The binder covers a helical surface of the cell division protein SepF from Synechococcales. Exposed aromatic and aliphatic side chains lie there beside small, flat residues, with charged and polar groups around them. All structures and binding effects described here come from computation, and none is an experimental measurement.

Target sequence: MRKLYGTGLEVVLVSPRRFQEAQKAVVAVREQKVVVLQAQQMEPDLAQRTIDFVAGGVQAIEGQAERLDATTFLFAPALVQISQLKAQPE

Starting binder, an 87-residue minibinder: MESKREAIERILEEVAEALGMSVSDLIRMLRNNPFLLGVFKYNLVKVLEAESEEERRARADNLIRQMADFQEMVEKGEVPEELAGFR

Backbone model:
Amino acid sequence: MRKLYGTGLEVVLVSPRRFQEAQKAVVAVREQKVVVLQAQQMEPDLAQRTIDFVAGGVQAIEGQAERLDATTFLFAPALVQISQLKAQPE
Amino acid sequence: MESKREAIERILEEVAEALGMSVSDLIRMLRNNPFLLGVFKYNLVKVLEAESEEERRARADNLIRQMADFQEMVEKGEVPEELAGFR
Repeated sequence: MRKLYGTGLEVVLVSPRRFQEAQKAVVAVREQKVVVLQAQQMEPDLAQRTIDFVAGGVQAIEGQAERLDATTFLFAPALVQISQLKAQPE
Repeated sequence: MESKREAIERILEEVAEALGMSVSDLIRMLRNNPFLLGVFKYNLVKVLEAESEEERRARADNLIRQMADFQEMVEKGEVPEELAGFR
């Protein structure tokens, strides 16, 4: 059942500073929201661990992950269609 | 030289050591926490897909530290029930 008010998909921006904030991204995807995770405030090693943790957690709940750049990822539930329009397909 | 099974066993030993538990206890913990098992499996696959020993070591260290970081969150009560892997 879709929400009556705001029939559009909710997109949440998460800019974690600590590894502990990664779980918010996973919970949001489980709640059928799209998450943009921005890890640029984290040290590189910590950012990598945090992104990989979220990606693993999202995959465990059958969600999707798309890398947007070195420190930015899009995570989405299975129902959301993600399309790439950057280049001509084969 | 090292088979995928040998690599998995070695990584399990290293994670268990980092967490201060036996391999048997680690395996039990993962079996009781489908979320954490999913995270572990996802990152283990990345280790096994590494194209060099240097990359494999870096990815393994990343996995070990993830597990340690998550354990610390659990100990501090910073994990919501959905992710705590209620046993």

At the start, binder helix 3 lays Phe35, Val39 and Tyr42 over the target region around Phe53 and Gly56. Helix 4 faces target Phe19, Arg49 and Phe53, and the following loop and helix 5 reach target Gln23, Val26 and Val27. Each variant carries swaps in the binder and is compared with the parent, the best design up to that point.

In the Arg65Lys/Leu83Arg variant, the predicted interaction with the target is preserved. Lys65 in helix 4 still lies against target Arg49, without the close approach of like charges. Arg83 in helix 5 gives up the leucine's packing on target Gln23, Val26 and Val27. Relief at one site may offset loss at the other. The parent stays.

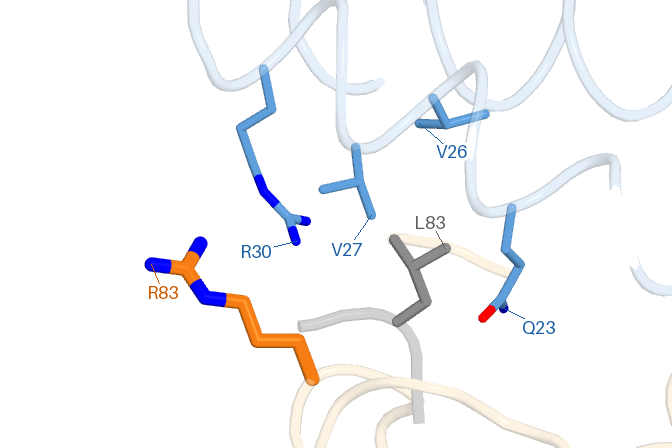
Leu83Arg near target Gln23, Val26, Val27 and Arg30, with the old side chain gray, the new one orange and target residues blue. In every panel, a dashed line is a polar contact in that particular model; the text goes by what most predictions agree on, which may be fewer bonds.

Phe35Leu, Val39Glu and Glu82Met render the binder far less sticky in the model, which cannot place it reliably. In the parent, Phe35 and Val39 cover target Phe53 and neighboring glycines, while the Glu82 backbone hydrogen-bonds to target Arg30. Shrinking the aromatic and pressing a charge onto this nonpolar patch are both plausible causes. The swaps are dropped.

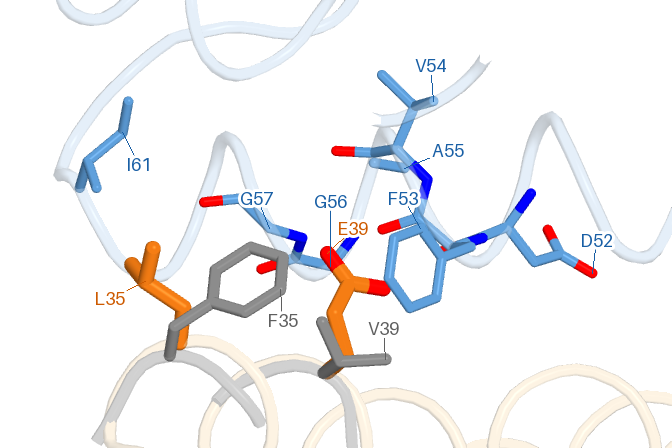
Val39Glu and Phe35Leu, laid onto the parent's pose, near target Phe53, Gly56 and Gly57.

As a result of Lys46Tyr and Met73Thr, predicted affinity holds. Position 46 in helix 3 loses its salt bridge to target Asp52. Thr73 in helix 4 keeps the packing on target Phe19 and Gln20 and adds a hydrogen bond to Gln23, which may compensate. The parent is unchanged.

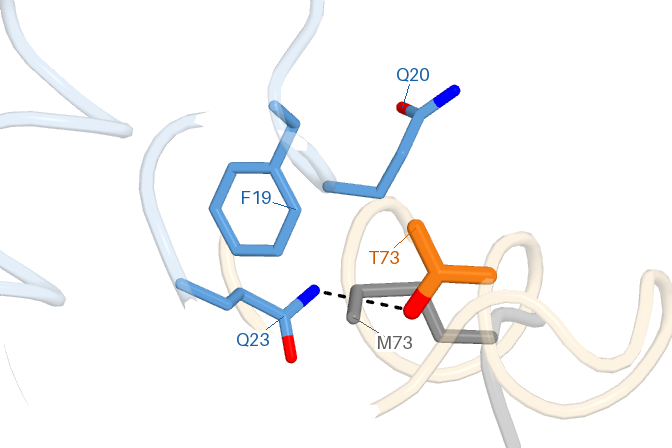
Met73Thr beside target Phe19, Gln20 and Gln23.

In the Pro34Lys/Val79Thr variant, the modelled interaction is strengthened. Neither position, in helix 3 and the loop after helix 4 respectively, touches the target steadily before or after. Binder Glu78 gains a hydrogen bond to target Gln20, but that bond also appeared in the first variant without benefit, so the contacts do not explain the gain. This variant becomes the parent.

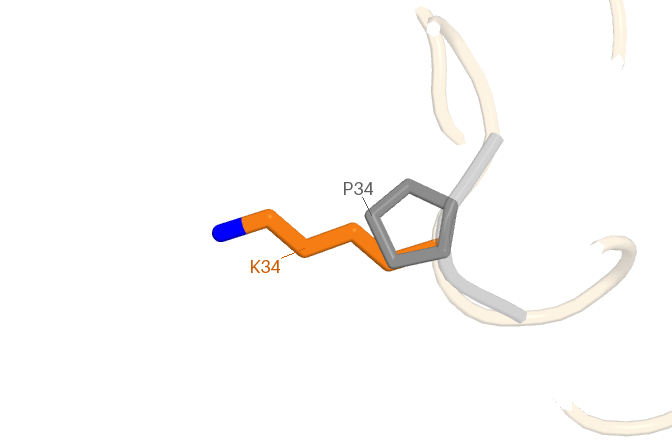
Pro34Lys, with no target residue close enough to be drawn.

Asn62Ser and Asp69Glu, both in helix 4, make the binder stickier by prediction. Ser62 only grazes target Arg49 and lacks the asparagine's hydrogen bond to target Asp52. Glu69 keeps the salt bridge to Arg49 and the packing on target Phe19, while binder Lys34 now reaches target Ala60. The longer acid may pair more comfortably with the arginine, although neither swap is tested alone. Both carry forward.

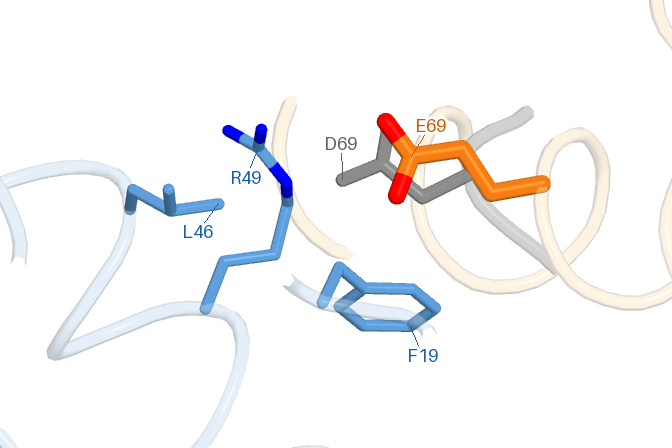
Asp69Glu beside target Phe19, Leu46 and Arg49.

With Tyr42Thr and Glu78Asp, computed affinity decreases. The tyrosine spans target Asp52, Ala55 and Gly56, whereas threonine reaches only Gly56. Asp78 retains the loop's backbone hydrogen bond to target Gln23, though neighboring Thr79 stops packing there. Loss of a broad ring over a flat surface is a likely contributor. The parent is retained.

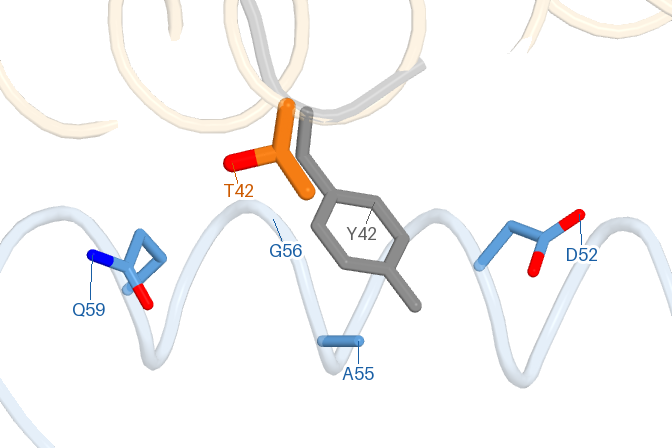
Tyr42Thr near target Asp52, Ala55, Gly56 and Gln59.

In the Glu69Tyr/Thr79Gln variant, the predicted interaction is greatly weakened, and no dependable pose emerges. Tyrosine cannot reproduce the salt bridge to target Arg49. Glutamine replaces a threonine that, in this parent, packs against and hydrogen-bonds to target Gln23. Either loss could matter, and neither swap is kept.

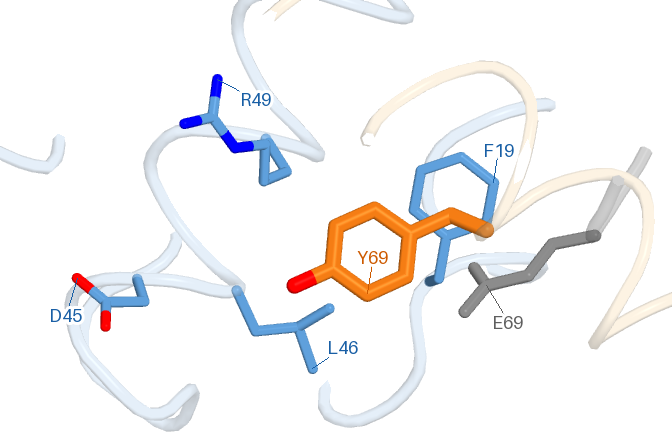
Glu69Tyr near target Phe19, Asp45, Leu46 and Arg49.

Met73Ala and Leu83Arg leave the binder much less sticky in the prediction. Ala73 no longer reaches target Phe19, Gln20 or Gln23, and Arg83 again leaves the target valines. Because Leu83Arg was tolerated in an earlier background, the inference points toward the truncation at 73, or toward losing both contacts together. The parent stands.

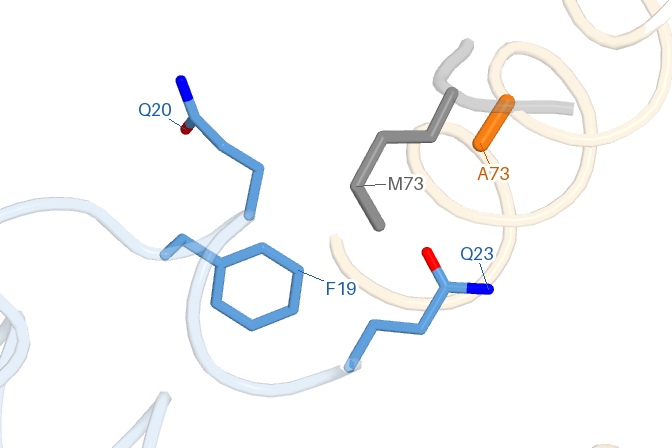
Met73Ala near target Phe19, Gln20 and Gln23.

As a result of Lys46Tyr and Met73Ala, expected affinity falls sharply, and the binder's placement becomes uncertain. The swaps remove the charge that pairs with target Asp52 and the side chain that covers target Phe19. Lys46Tyr was tolerated alongside Thr73, albeit in another parent, which again suggests that alanine is too small here. The variant is discarded.

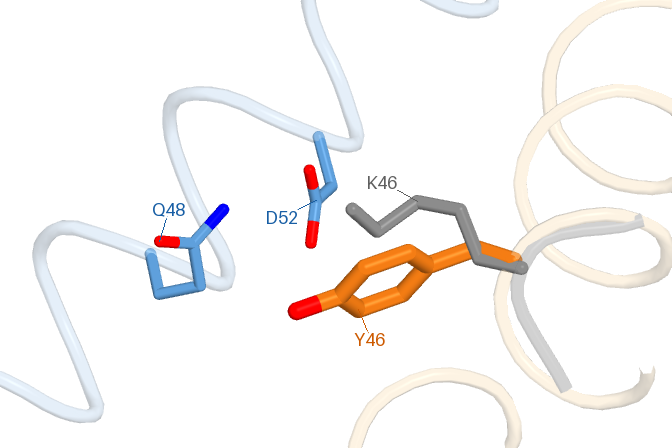
Lys46Tyr, laid onto the parent's pose, near target Gln48 and Asp52.

In the Phe70Tyr/Met73His variant, the computed interaction is much weaker. Tyr70 in helix 4 still meets target Phe53, and His73 keeps target Phe19 and Gln20 but loses Gln23. These modest changes hardly account for so large a drop, although polar ring groups may be costly to bury between the target's phenylalanines. The parent remains.

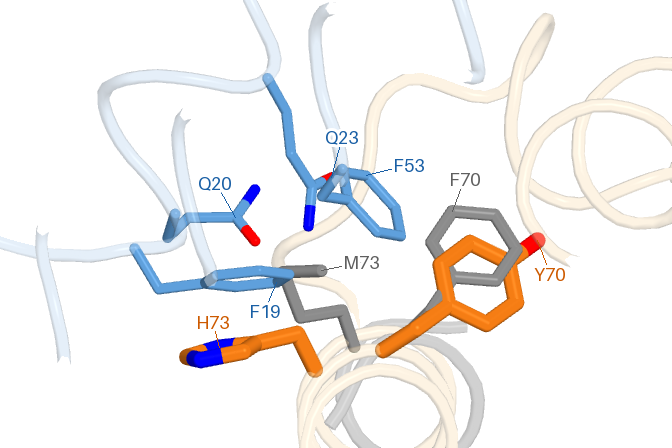
Met73His and Phe70Tyr among target Phe19, Gln20, Gln23 and Phe53.

Lys4Arg and Asn33Ser render the modelled binder no more or less sticky. These positions, in helix 1 and the loop before helix 3, have no stable target contact in either form. Binder Thr79 lets go of target Gln23 and the Glu82 backbone bonds to target Arg30, with no apparent net effect. The swaps are not adopted.

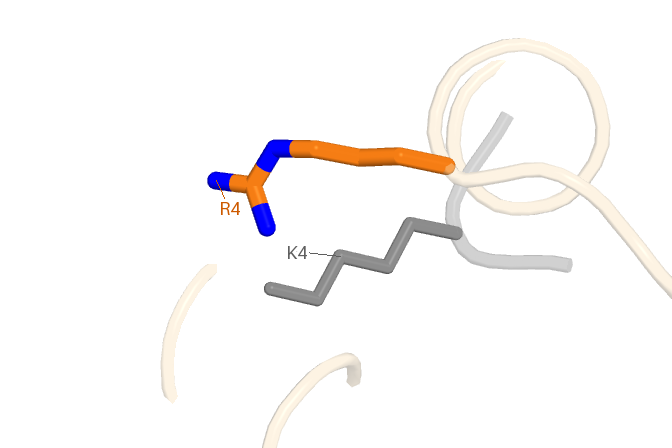
Lys4Arg, with no target residue within drawing range.

Following Ile27Arg and Gln66Ile, predicted affinity increases. Binder position 27 in helix 2 stays clear of the target. Ile66 in helix 4 gives up the glutamine's contact with target Phe19 and its hydrogen bond to the Phe53 backbone, but still packs on target Arg49 and Phe53. A nonpolar side chain plausibly suits the ring and the arginine's aliphatic stem, though Arg27 may contribute indirectly. This variant is the new parent.

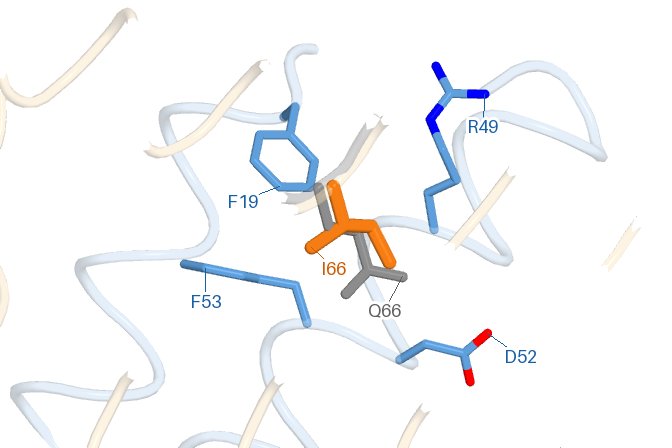
Gln66Ile among target Phe19, Arg49, Asp52 and Phe53.

In the Ile66Thr/Glu82Asn variant, the modelled interaction is weakened. Thr66 touches target Phe19 and Phe53 but loses Arg49, while Asn82 rests on target Arg30 as the glutamate did. The result fits a preference for nonpolar bulk at 66, although removing an acid near Arg30 could also count. The parent is kept.

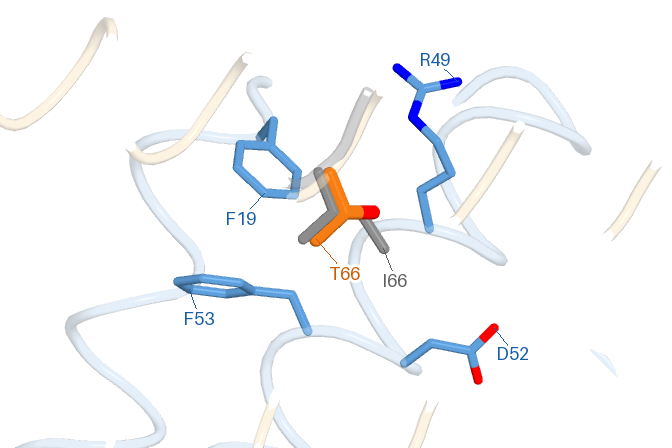
Ile66Thr among target Phe19, Arg49, Asp52 and Phe53.

Glu49Ser, Gly85Asn and Phe86Met render the binder stickier in the model. Binder positions 49 and 85 remain out of steady contact. Near the C terminus, Met86 packs on target Arg30 and Ile61, where the phenylalanine found no lasting hold. The flexible side chain may extend the interface, though its share of the gain is not isolated. All three swaps pass into the parent.

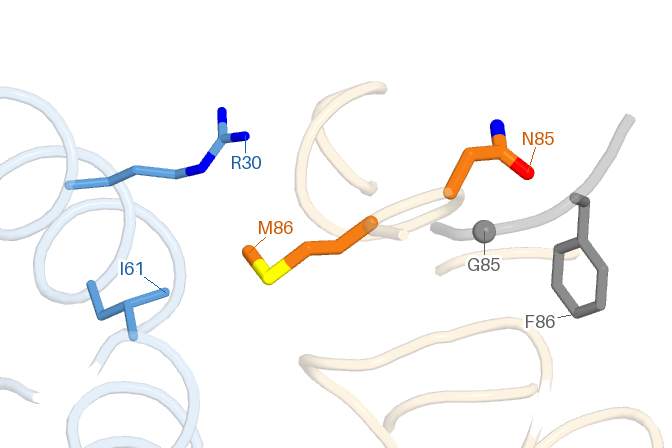
Phe86Met and Gly85Asn near target Arg30 and Ile61, with the old binder laid onto the new pose.

As a result of Phe35Tyr and Glu78Asp, expected affinity decreases. Tyr35 keeps the contacts with target Val26, Phe53 and Gly57, and Asp78 keeps the backbone bond to target Gln23. However, binder Leu83 slips off Gln23 and Met86 off target Arg30. The added hydroxyl may suit this nonpolar site poorly, or the shorter acid may alter the loop. The parent is unchanged.

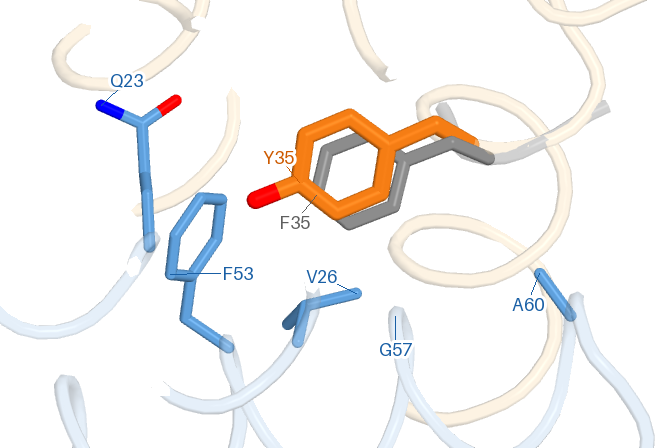
Phe35Tyr near target Val26, Phe53, Gly57 and Ala60.

In the Pro80Lys/Leu83Phe variant, the predicted interaction is weaker. Phe83 meets the same target residues as the leucine. Lys80 stays on target Val27 but trades packing on Gln23 for a backbone hydrogen bond, and binder Thr79 loses Gln23 altogether. Removing the proline may loosen the loop, or the larger ring may displace it. Both swaps are dropped.

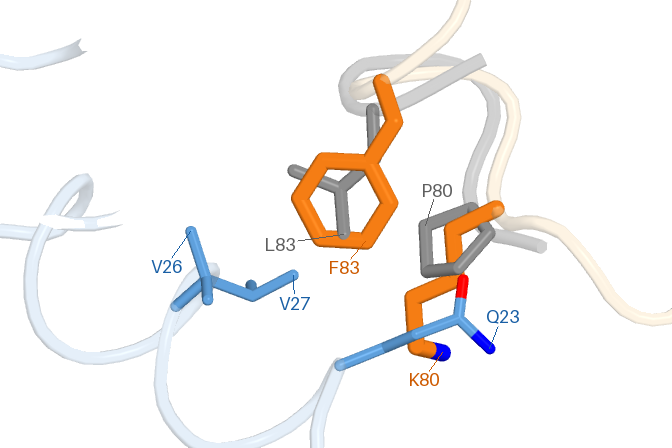
Leu83Phe and Pro80Lys beside target Gln23, Val26 and Val27.

Met73Leu and Glu82Ser leave the binder's computed stickiness about the same. Leu73 covers target Phe19 and Gln20 without reaching Gln23, so it appears an adequate substitute. Ser82 only brushes target Val27 and Arg30, but it also removes a negative charge near target Glu31, and these effects may cancel. The parent stays.

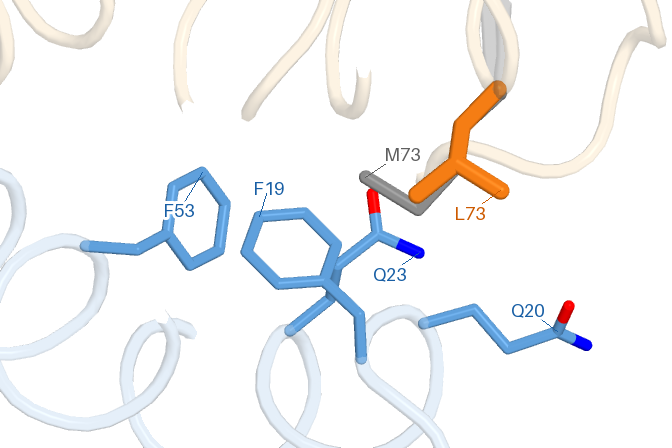
Met73Leu among target Phe19, Gln20, Gln23 and Phe53.

With Phe70Asn, Glu78Asp and Leu83Lys, predicted affinity decreases. Asn70 still touches target Phe53, but with a small amide in place of a ring. Asp78 scarcely reaches target Gln23, Lys83 leaves the target valines, and binder Met86 loses target Arg30 and Ile61. Reduced nonpolar coverage is a reasonable explanation. The variant is not kept.

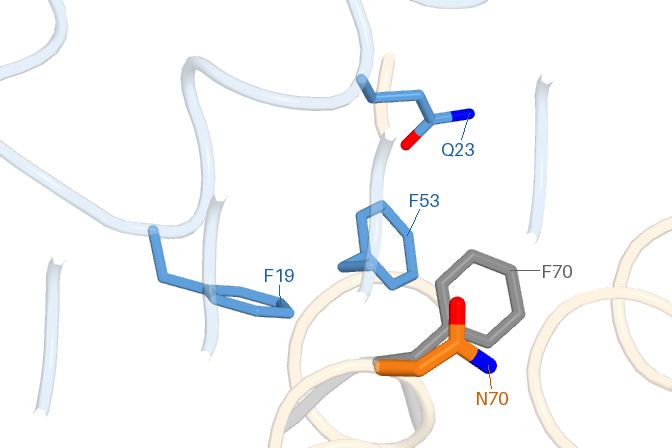
Phe70Asn near target Phe19, Gln23 and Phe53.

The best design overall is the parent carrying Ile27Arg, Pro34Lys, Glu49Ser, Asn62Ser, Gln66Ile, Asp69Glu, Val79Thr, Gly85Asn and Phe86Met. It is predicted to bind far better than the start, and its interface is modelled with confidence.

Final sequence: MESKREAIERILEEVAEALGMSVSDLRRMLRNNKFLLGVFKYNLVKVLSAESEEERRARADSLIRIMAEFQEMVEKGETPEELANMR

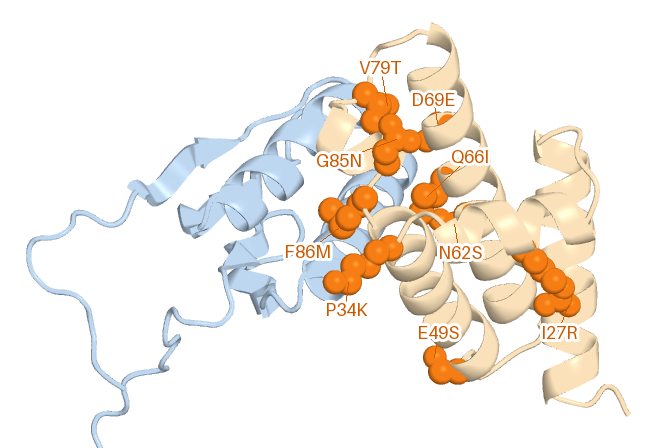
The final complex, with the target pale blue, the binder pale orange and side chains that differ from the start as orange spheres.

For this target, the predictions favor nonpolar coverage of Phe53 and its flat surroundings, supplied by binder Phe35, Val39, Ile66 and Phe70, with a broad ring such as Tyr42 over target Ala55 and Gly56. Binder position 73 needs enough side chain to reach target Phe19 and Gln20, and methionine, leucine and threonine all appear to serve. At the edges, the favored design pairs Glu69 with target Arg49, sets Thr79, Pro80 and Leu83 along target Gln23 and Val27, and extends Met86 to target Ile61. The Lys46 salt bridge to target Asp52 and the Leu83 packing each seem dispensable in some backgrounds.

The predictions disfavor variants with alanine or histidine at binder position 73, added polarity at 35, 39 or 70, threonine at 42 or 66, or no acid at 69. Asp78 also appears only in variants with weaker predicted binding. Because every swap is made alongside others, these preferences remain inferences from combinations.